The starting design is a helical minibinder of 82 residues that lays its first and third helices against the chaperone modulator CbpM from Alphaproteobacteria.

Target sequence: MMRWTAAQIVAEVGSVTHERLTVMVENGWVSPAIGPEGPAFDVLDKARIRLLCQLSDDLELDDETMPVVLSLLDQLYGLRRELKAIGTAIDRQPESVKADIRSAYKAFLDE

Starting design: KKKKKKKKKEKKIARDFIKKIIKIVTDFQKNGDAKKAIKEFFEAMANYKKAIEAVGGEGSDVNKAALEFAAKLYELLVFLVL

Predicted complex (target, then binder):
């Protein structure tokens, strides 16, 4: 599983400084795992940091707006995760069950 | 100098758009009016496209960031409507 140190994030994202990244972690804007060399960021953390830096630094969104952005993004990623889990559970079913689900779904779309 | 002036315009246009679509989605979360939310989202997108084109900002990093976030918010809006 790929993980980046804070120094690697700063080098790869390019728009974030070490000081800024530290503040983001301290404020809970990103919550990396804790590794032997400090924070260990995964691919989702990296993508989140990139987007938040674009919105905060490039667009200069105010302090009232950033918490709302974070809440909305958390809701989206939570829903994506649940949908993926449902898809995985369906994939594990016998083919006859999957076929029934497919037929029901197509009938729903045709309504 | 002229680059800086153009970038400032692009930032303001994108910032106003981002705030608008955030409000559209959060208002939907409070009132549940899906038709209003979807209509206003498309209107905001159309208005933004006109504004960013008027300043020649279609290729900017600011426009890319705004559209990426807008796509995420639209995805969330669709999930919440369902």
């Amino acid at each position: 599983m790929m993980r980046w140190t804070a120094a690697q994030i700063v080098a790869e994202v390019g728009s974030v400084t070490h000081e800024r990244l530290t503040v983001m972690v301290e404020n809970g804007w990103v919550s990396p795992a804790i590794g032997p060399e400090g924070p260990a960021f995964d691919v989702l953390d990296k993508a989140r940091i990139r987007l938040l830096c674009q919105l905060s630094d490039d667009l200069e969104l105010d302090d009232e707006t950033m918490p709302v952005v974070l809440s909305l993004l958390d809701q989206l990623y939570g829903l994506r995760r649940e949908l993926k889990a449902i898809g995985t559970a369906i994939d594990r079913q016998p083919e006859s069950v999957k076929a029934d689900i497919r037929s029901a779904y197509k009938a729903f779309l045709d309504e | 100098k002229k680059k800086k002036k153009k970038k400032k315009k692009e930032k303001k246009i994108a910032r106003d758009f981002i705030k608008k679509i955030i409000k559209i989605v959060t208002d939907f979360q409070k009132n549940g009016d899906a038709k209003k939310a979807i209509k206003e989202f498309f209107e905001a997108m159309a208005n933004y496209k006109k504004a960013i084109e008027a300043v020649g900002g279609e290729g900017s990093d600011v426009n890319k960031a705004a559209l990426e976030f807008a796509a995420k918010l639209y995805e969330l809006l669709v999930f919440l409507v369902l």

Helix 3 of the binder follows a leucine-rich stretch of the target, while helix 1 reaches the loop that carries the target's Glu60, Leu61 and Asp62. All structures and binding effects described here are computed, not measured. Each mutant is made from the working design, the best so far, and compared with it.

It seems that Ala65Gly with Leu76Phe is unfavorable to predicted binding. Both lie in helix 3, where Ala65 touches the target's Gln54 and Leu76 nestles among its Leu72, Gln75 and Leu76. Glycine may loosen the helix and phenylalanine may crowd the site, but the mutant has no reliable pose to confirm either.

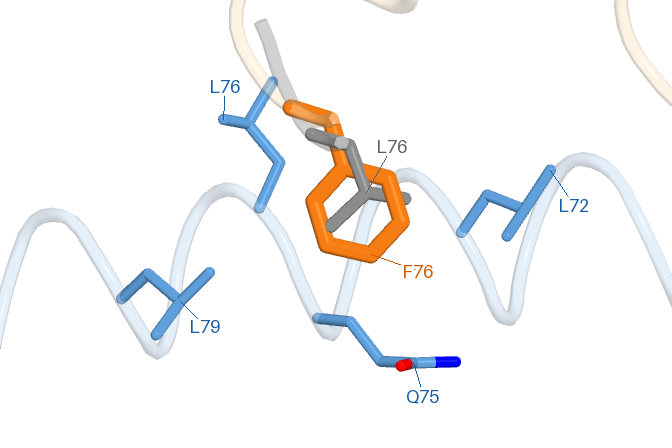
Leu76Phe beside target Leu72, Gln75 and Leu76, with the old side chain gray, the new one orange and target residues blue. Throughout, dashed lines are the polar contacts of just the one model drawn; the text goes by what most predictions agree on, which may be fewer bonds.

In simulations, the Ala14Glu, Leu80Met mutant is predicted to bind far less favorably. The original residues only graze the target's Leu59 and Leu79, respectively, and the new complex is uncertain. Such slight contacts do not explain so large a loss.

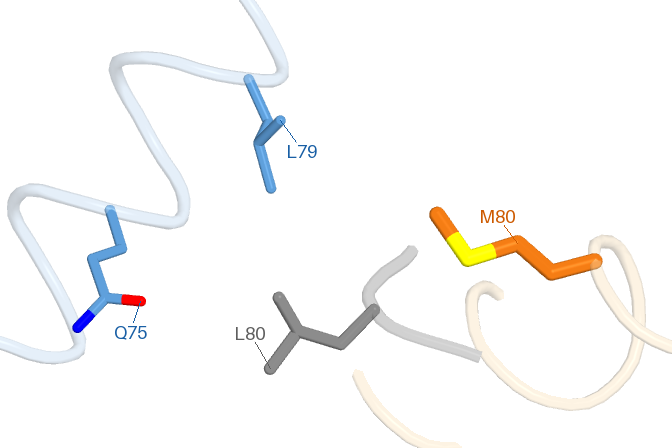
Leu80Met, laid onto the earlier pose, near target Gln75 and Leu79.

Ile18Phe with Phe79Tyr confers greatly diminished predicted binding. Ile18, in helix 1, rests on the target's Leu61, and Phe79 on its Leu76, Leu79 and Leu83. No dependable pose emerges, though a hydroxyl would plausibly be ill suited to those leucines.

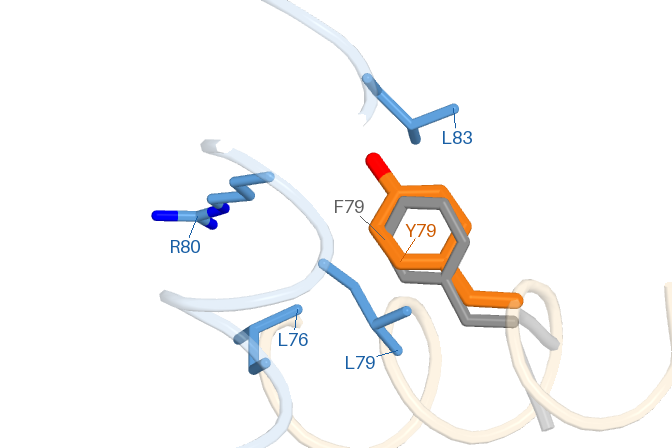
Phe79Tyr with target Leu76, Leu79, Arg80 and Leu83.

The Gln29His, Lys72Phe mutant is predicted to bind worse. Gln29, in helix 1, hydrogen-bonds to the target's Gln75, while Lys72, in helix 3, lies along target leucines close to the like-charged Arg80. Phenylalanine removes that charge, but either new ring may fit poorly, and the pose is unresolved.

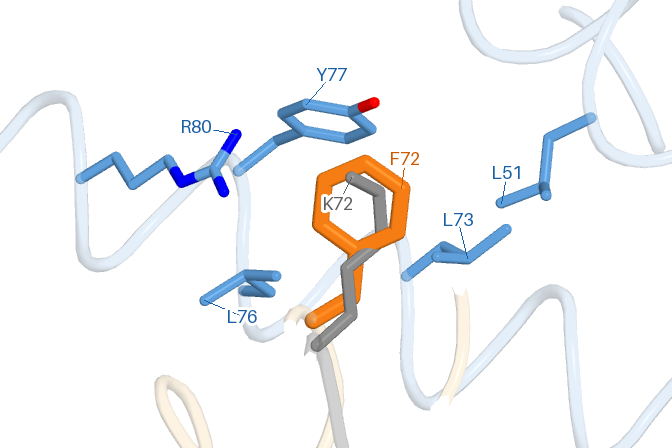
Lys72Phe with target Leu73, Leu76 and Arg80.

Our model suggests that Ala14Leu with Leu73Phe severely hinders recognition. The binder's Leu73 sits against the target's Leu72, and Ala14 skims its Leu59. The mutant cannot be placed reliably; perhaps one of these sites lacks room for more bulk.

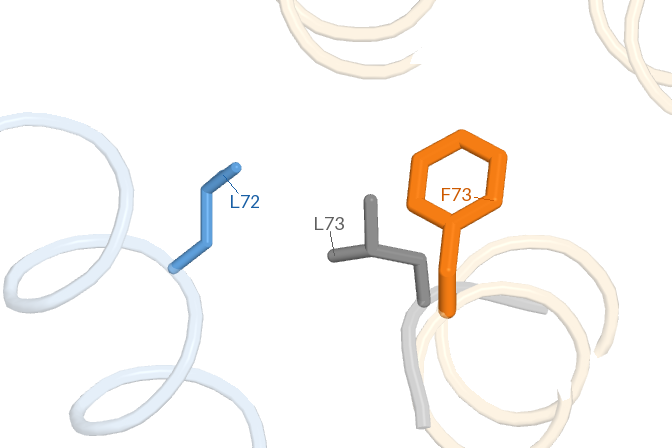
Leu73Phe, laid onto the earlier pose, beside target Leu72.

With Val62Leu and Phe69Leu, both in helix 3, engagement is expected to remain steady. Leu62 reaches the target's Asp58 as well as Leu59, and Leu69 keeps its Val69 and Leu73 but gives up Leu55. The binder's Ile22 and Val25 gain nonpolar contacts while Arg15, Lys19 and Ala65 lose contacts, so the effects may cancel. Neither change is kept.

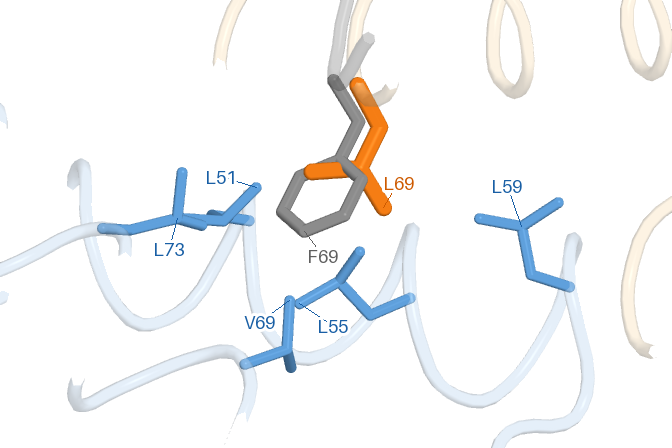
Phe69Leu with target Leu55, Val69 and Leu73.

Lys11Ser, in helix 1, appears inconsequential for predicted binding. Lysine touches the target's Asp58 and forms a salt bridge with Glu60; serine instead hydrogen-bonds to the backbone of Asp58. One polar link seems to replace another, and the starting design remains the working design.

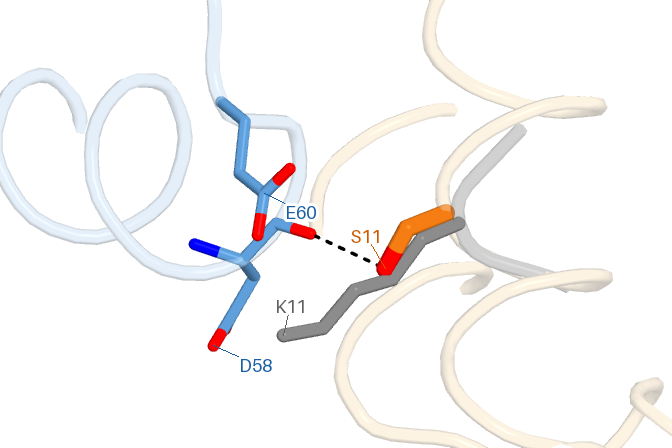
Lys11Ser with target Asp58 and Glu60.

The Lys11Arg, Phe69Tyr mutant is predicted to bind less favorably, and simulations give it no trustworthy pose. Arginine preserves the charge facing the target's Glu60, whereas tyrosine brings a hydroxyl toward its Leu55, Val69 and Leu73. Burying that polar group is a plausible cost, although it is not tested alone.

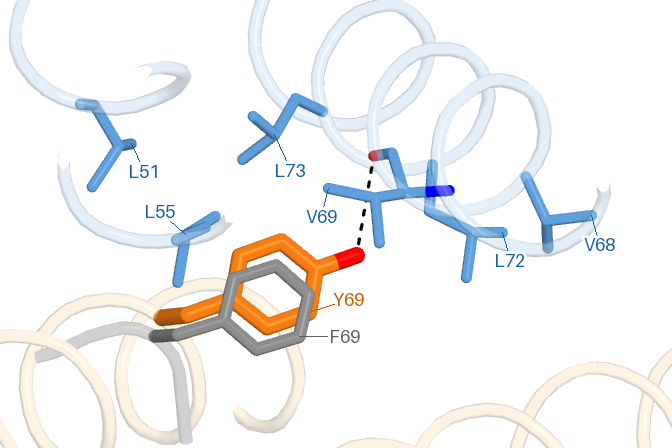
Phe69Tyr with target Leu55, Val69 and Leu73.

Leu73Phe with Leu76Trp confers sharply diminished predicted binding. Both binder leucines lean on the target's Leu72, and their aromatic replacements yield no settled complex. Together with the earlier changes at these positions, this suggests a surface too snug for rings.

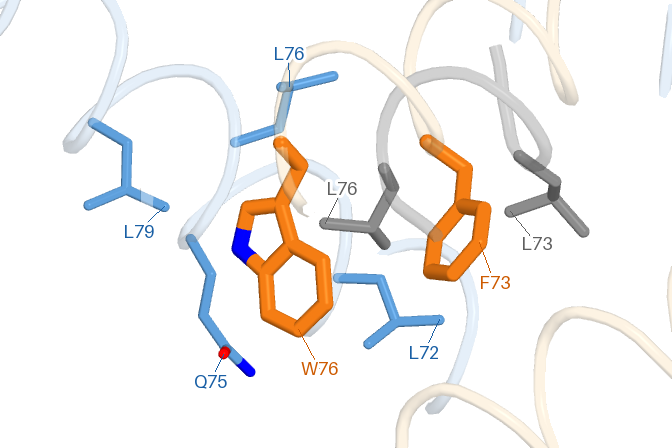
Leu76Trp and Leu73Phe with target Leu72, Gln75 and Leu76.

The Lys11Tyr, Gln29Leu mutant is expected to bind much worse, and its placement is uncertain. It forfeits the groups that pair with the target's Glu60 and Gln75. Since serine at position 11 is tolerated, losing that salt bridge is unlikely to be the whole reason.

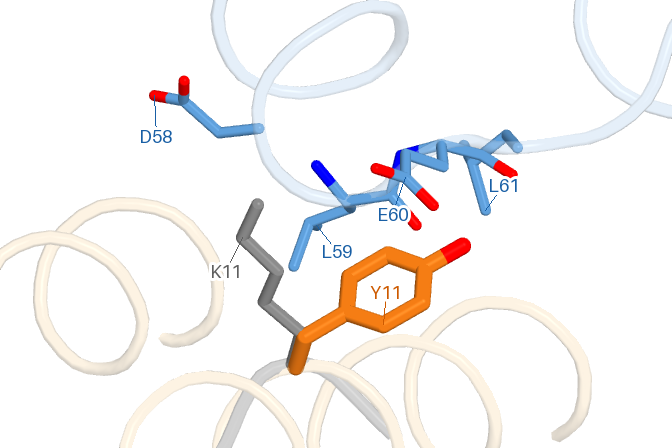
Lys11Tyr, laid onto the earlier pose, near target Asp58 and Glu60.

Our model suggests that Lys72Trp with Glu75Val hinders recognition. Glu75, in helix 3, touches the target's Leu76 and forms a salt bridge with Arg80, which valine cannot do. Tryptophan may also be too large, but there is no firm pose to judge by.

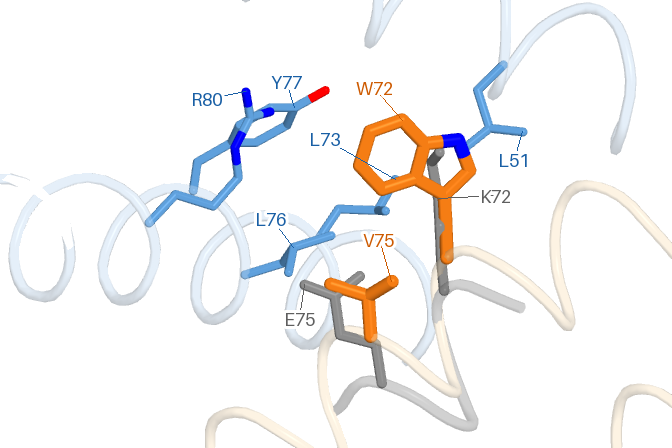
Lys72Trp and Glu75Val with target Leu76, Tyr77 and Arg80.

With Phe42Lys and Lys72Glu, engagement is expected to intensify. Position 42, in helix 2, makes no lasting target contact before or after. Glu72 replaces repulsion from the target's Arg80 with a salt bridge, hydrogen-bonds to Tyr77 and stays against Leu76. Charge reversal is the likelier explanation, though it is not isolated. Both changes enter the working design.

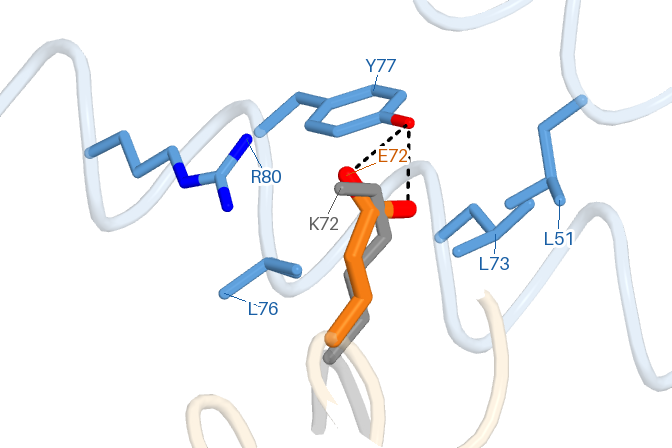
Lys72Glu with target Leu76, Tyr77 and Arg80.

Phe69Leu, placed alone in this working design, is predicted to favor binding. Leucine releases the target's Leu51 and Leu55 but holds Val69 and Leu73. Although Glu72 loses its bond to the target's Tyr77, the binder's Ile22 and Val25 meet target Val69 and Leu72, and Lys11 bonds to the backbone of Asp57. The smaller residue may let helix 1 settle closer. It is kept; its earlier, neutral showing came with Val62Leu and a different background.

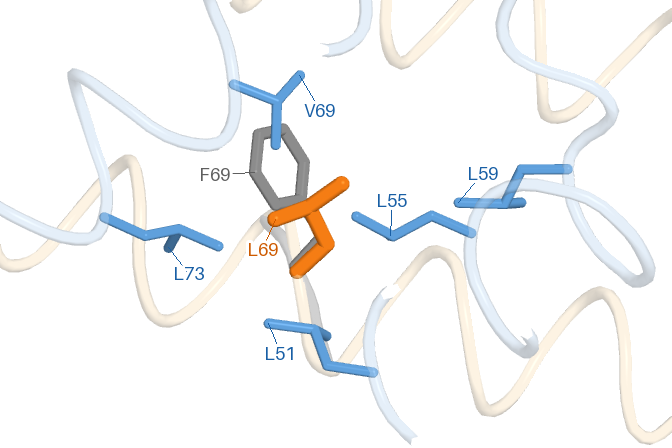
Phe69Leu with target Leu51, Leu55, Val69 and Leu73.

In simulations, the Val62Leu, Glu75Ser mutant is predicted to bind far less favorably. Leu62 presses more fully on the target's Asp58 and Leu59, but Ser75 only brushes Leu76 and Arg80, and the binder's Lys11 and Ala65 each lose a contact. The missing salt bridge to Arg80 is the natural suspect, although Leu62 may contribute.

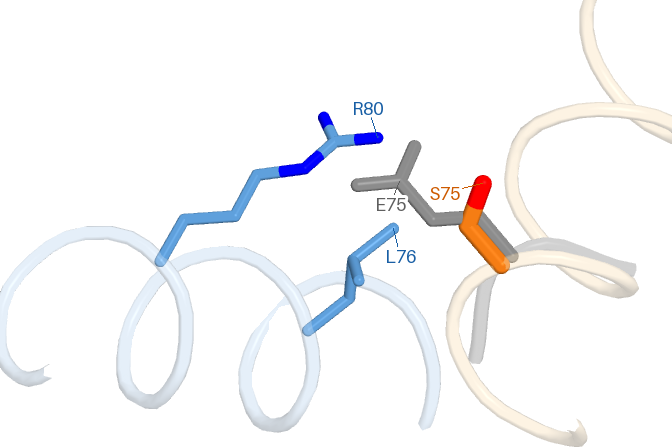
Glu75Ser with target Leu76 and Arg80.

Lys12Arg with Ala65Thr confers improved predicted binding. Position 12, in helix 1, stays clear of the target. Thr65 retains alanine's contacts with the target's Gln54 and Leu59 and adds hydrogen bonds to Gln54 and Asp58. Its methyl and hydroxyl seem suited to this mixed surface, though the two changes are not separated. Both are carried forward.

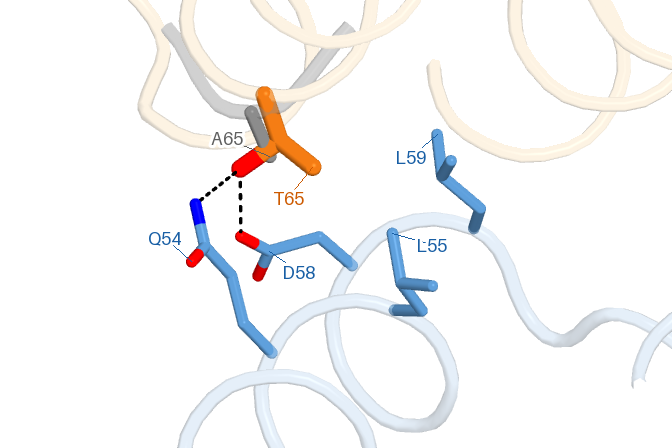
Ala65Thr with target Gln54, Asp58 and Leu59.

The Gln29Lys, Asp61Arg mutant is predicted to bind about the same. Lys29 maintains the hydrogen bond to the target's Gln75. In helix 3, Arg61 forms a salt bridge with the target's Asp58, which aspartate scarcely reaches, while the binder's Thr26 slips off target Leu72. The pair is set aside.

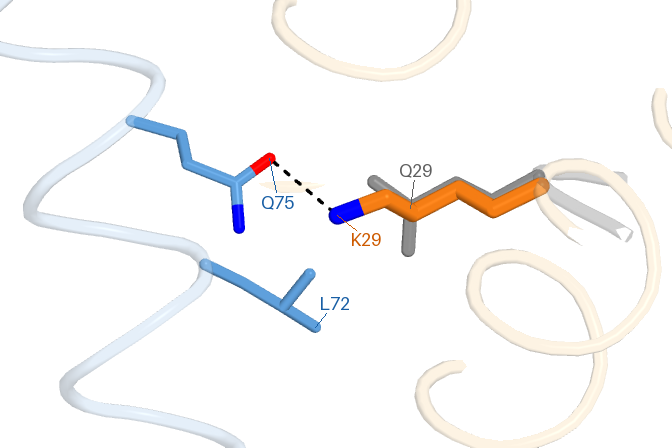
Gln29Lys with target Leu72 and Gln75.

Our model suggests that Asp61Arg alone leaves recognition essentially unaffected. The salt bridge with the target's Asp58 forms again, perhaps too exposed to water to yield a net gain. The working design keeps Asp61.

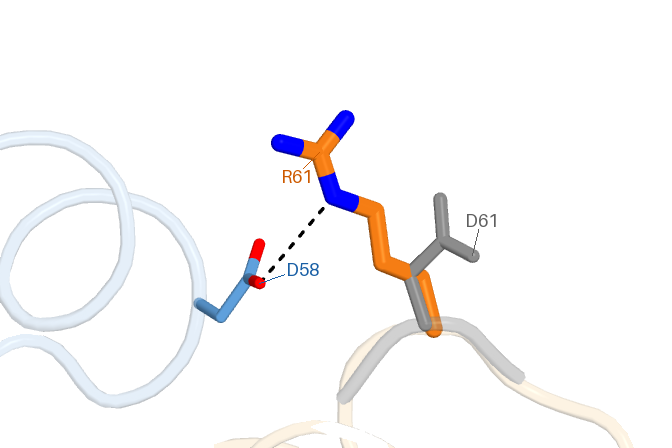
Asp61Arg with target Asp58.

With Val25Ile and Gln29Lys, both in helix 1, engagement is expected to hold steady. Lys29 again bonds to the target's Gln75, but Ile25 has less contact with its Leu72 than valine does, and the binder's Thr26 loses that contact. These shifts appear to cost little, and neither change is adopted.

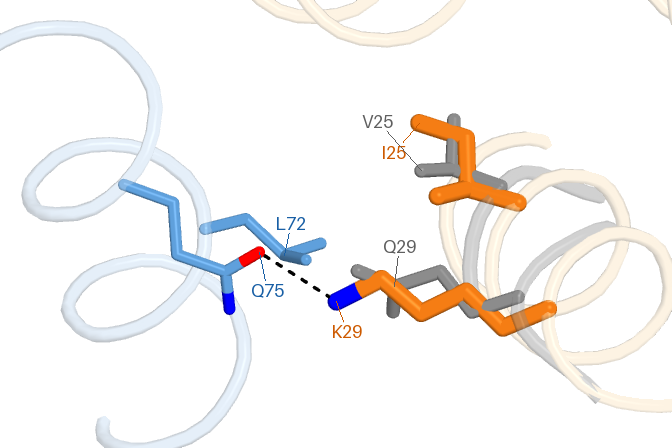
Gln29Lys and Val25Ile with target Leu72 and Gln75.

The best design overall carries Lys12Arg, Phe42Lys, Ala65Thr, Phe69Leu and Lys72Glu. It is predicted to bind far better than the starting design, with a confidently modelled interface.

Final design: KKKKKKKKKEKRIARDFIKKIIKIVTDFQKNGDAKKAIKEFKEAMANYKKAIEAVGGEGSDVNKTALELAAELYELLVFLVL

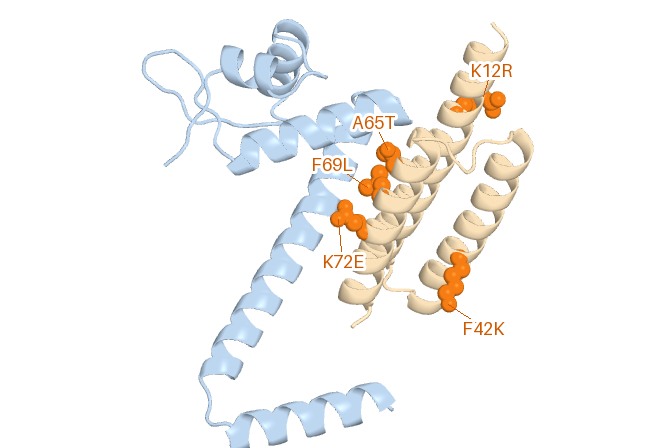
The whole final complex, with the target pale blue, the binder pale orange and side chains that differ from the start as orange spheres.

Against this target, the predictions favor a nonpolar core of moderate bulk. The binder's Ile22, Val25, Thr26, Leu69, Leu73 and Leu76 cover the patch around the target's Val69, Leu72 and Leu73, and Phe79 extends the cover to its Leu79 and Leu83. Around that core they favor matched polar groups: glutamates at binder positions 72 and 75 for the target's Arg80, threonine at 65 for its Gln54 and Asp58, and glutamine or lysine at 29 for its Gln75. The binder's Lys11, Arg15 and Lys19 face the loop's Glu60 and Asp62, although serine can serve at 11.

The predictions discourage new aromatic rings at binder positions 72, 73 and 76, tyrosine at 69 or 79, and loss of the acid at 75. Those warnings all come from paired changes, so each is an inference about the individual position.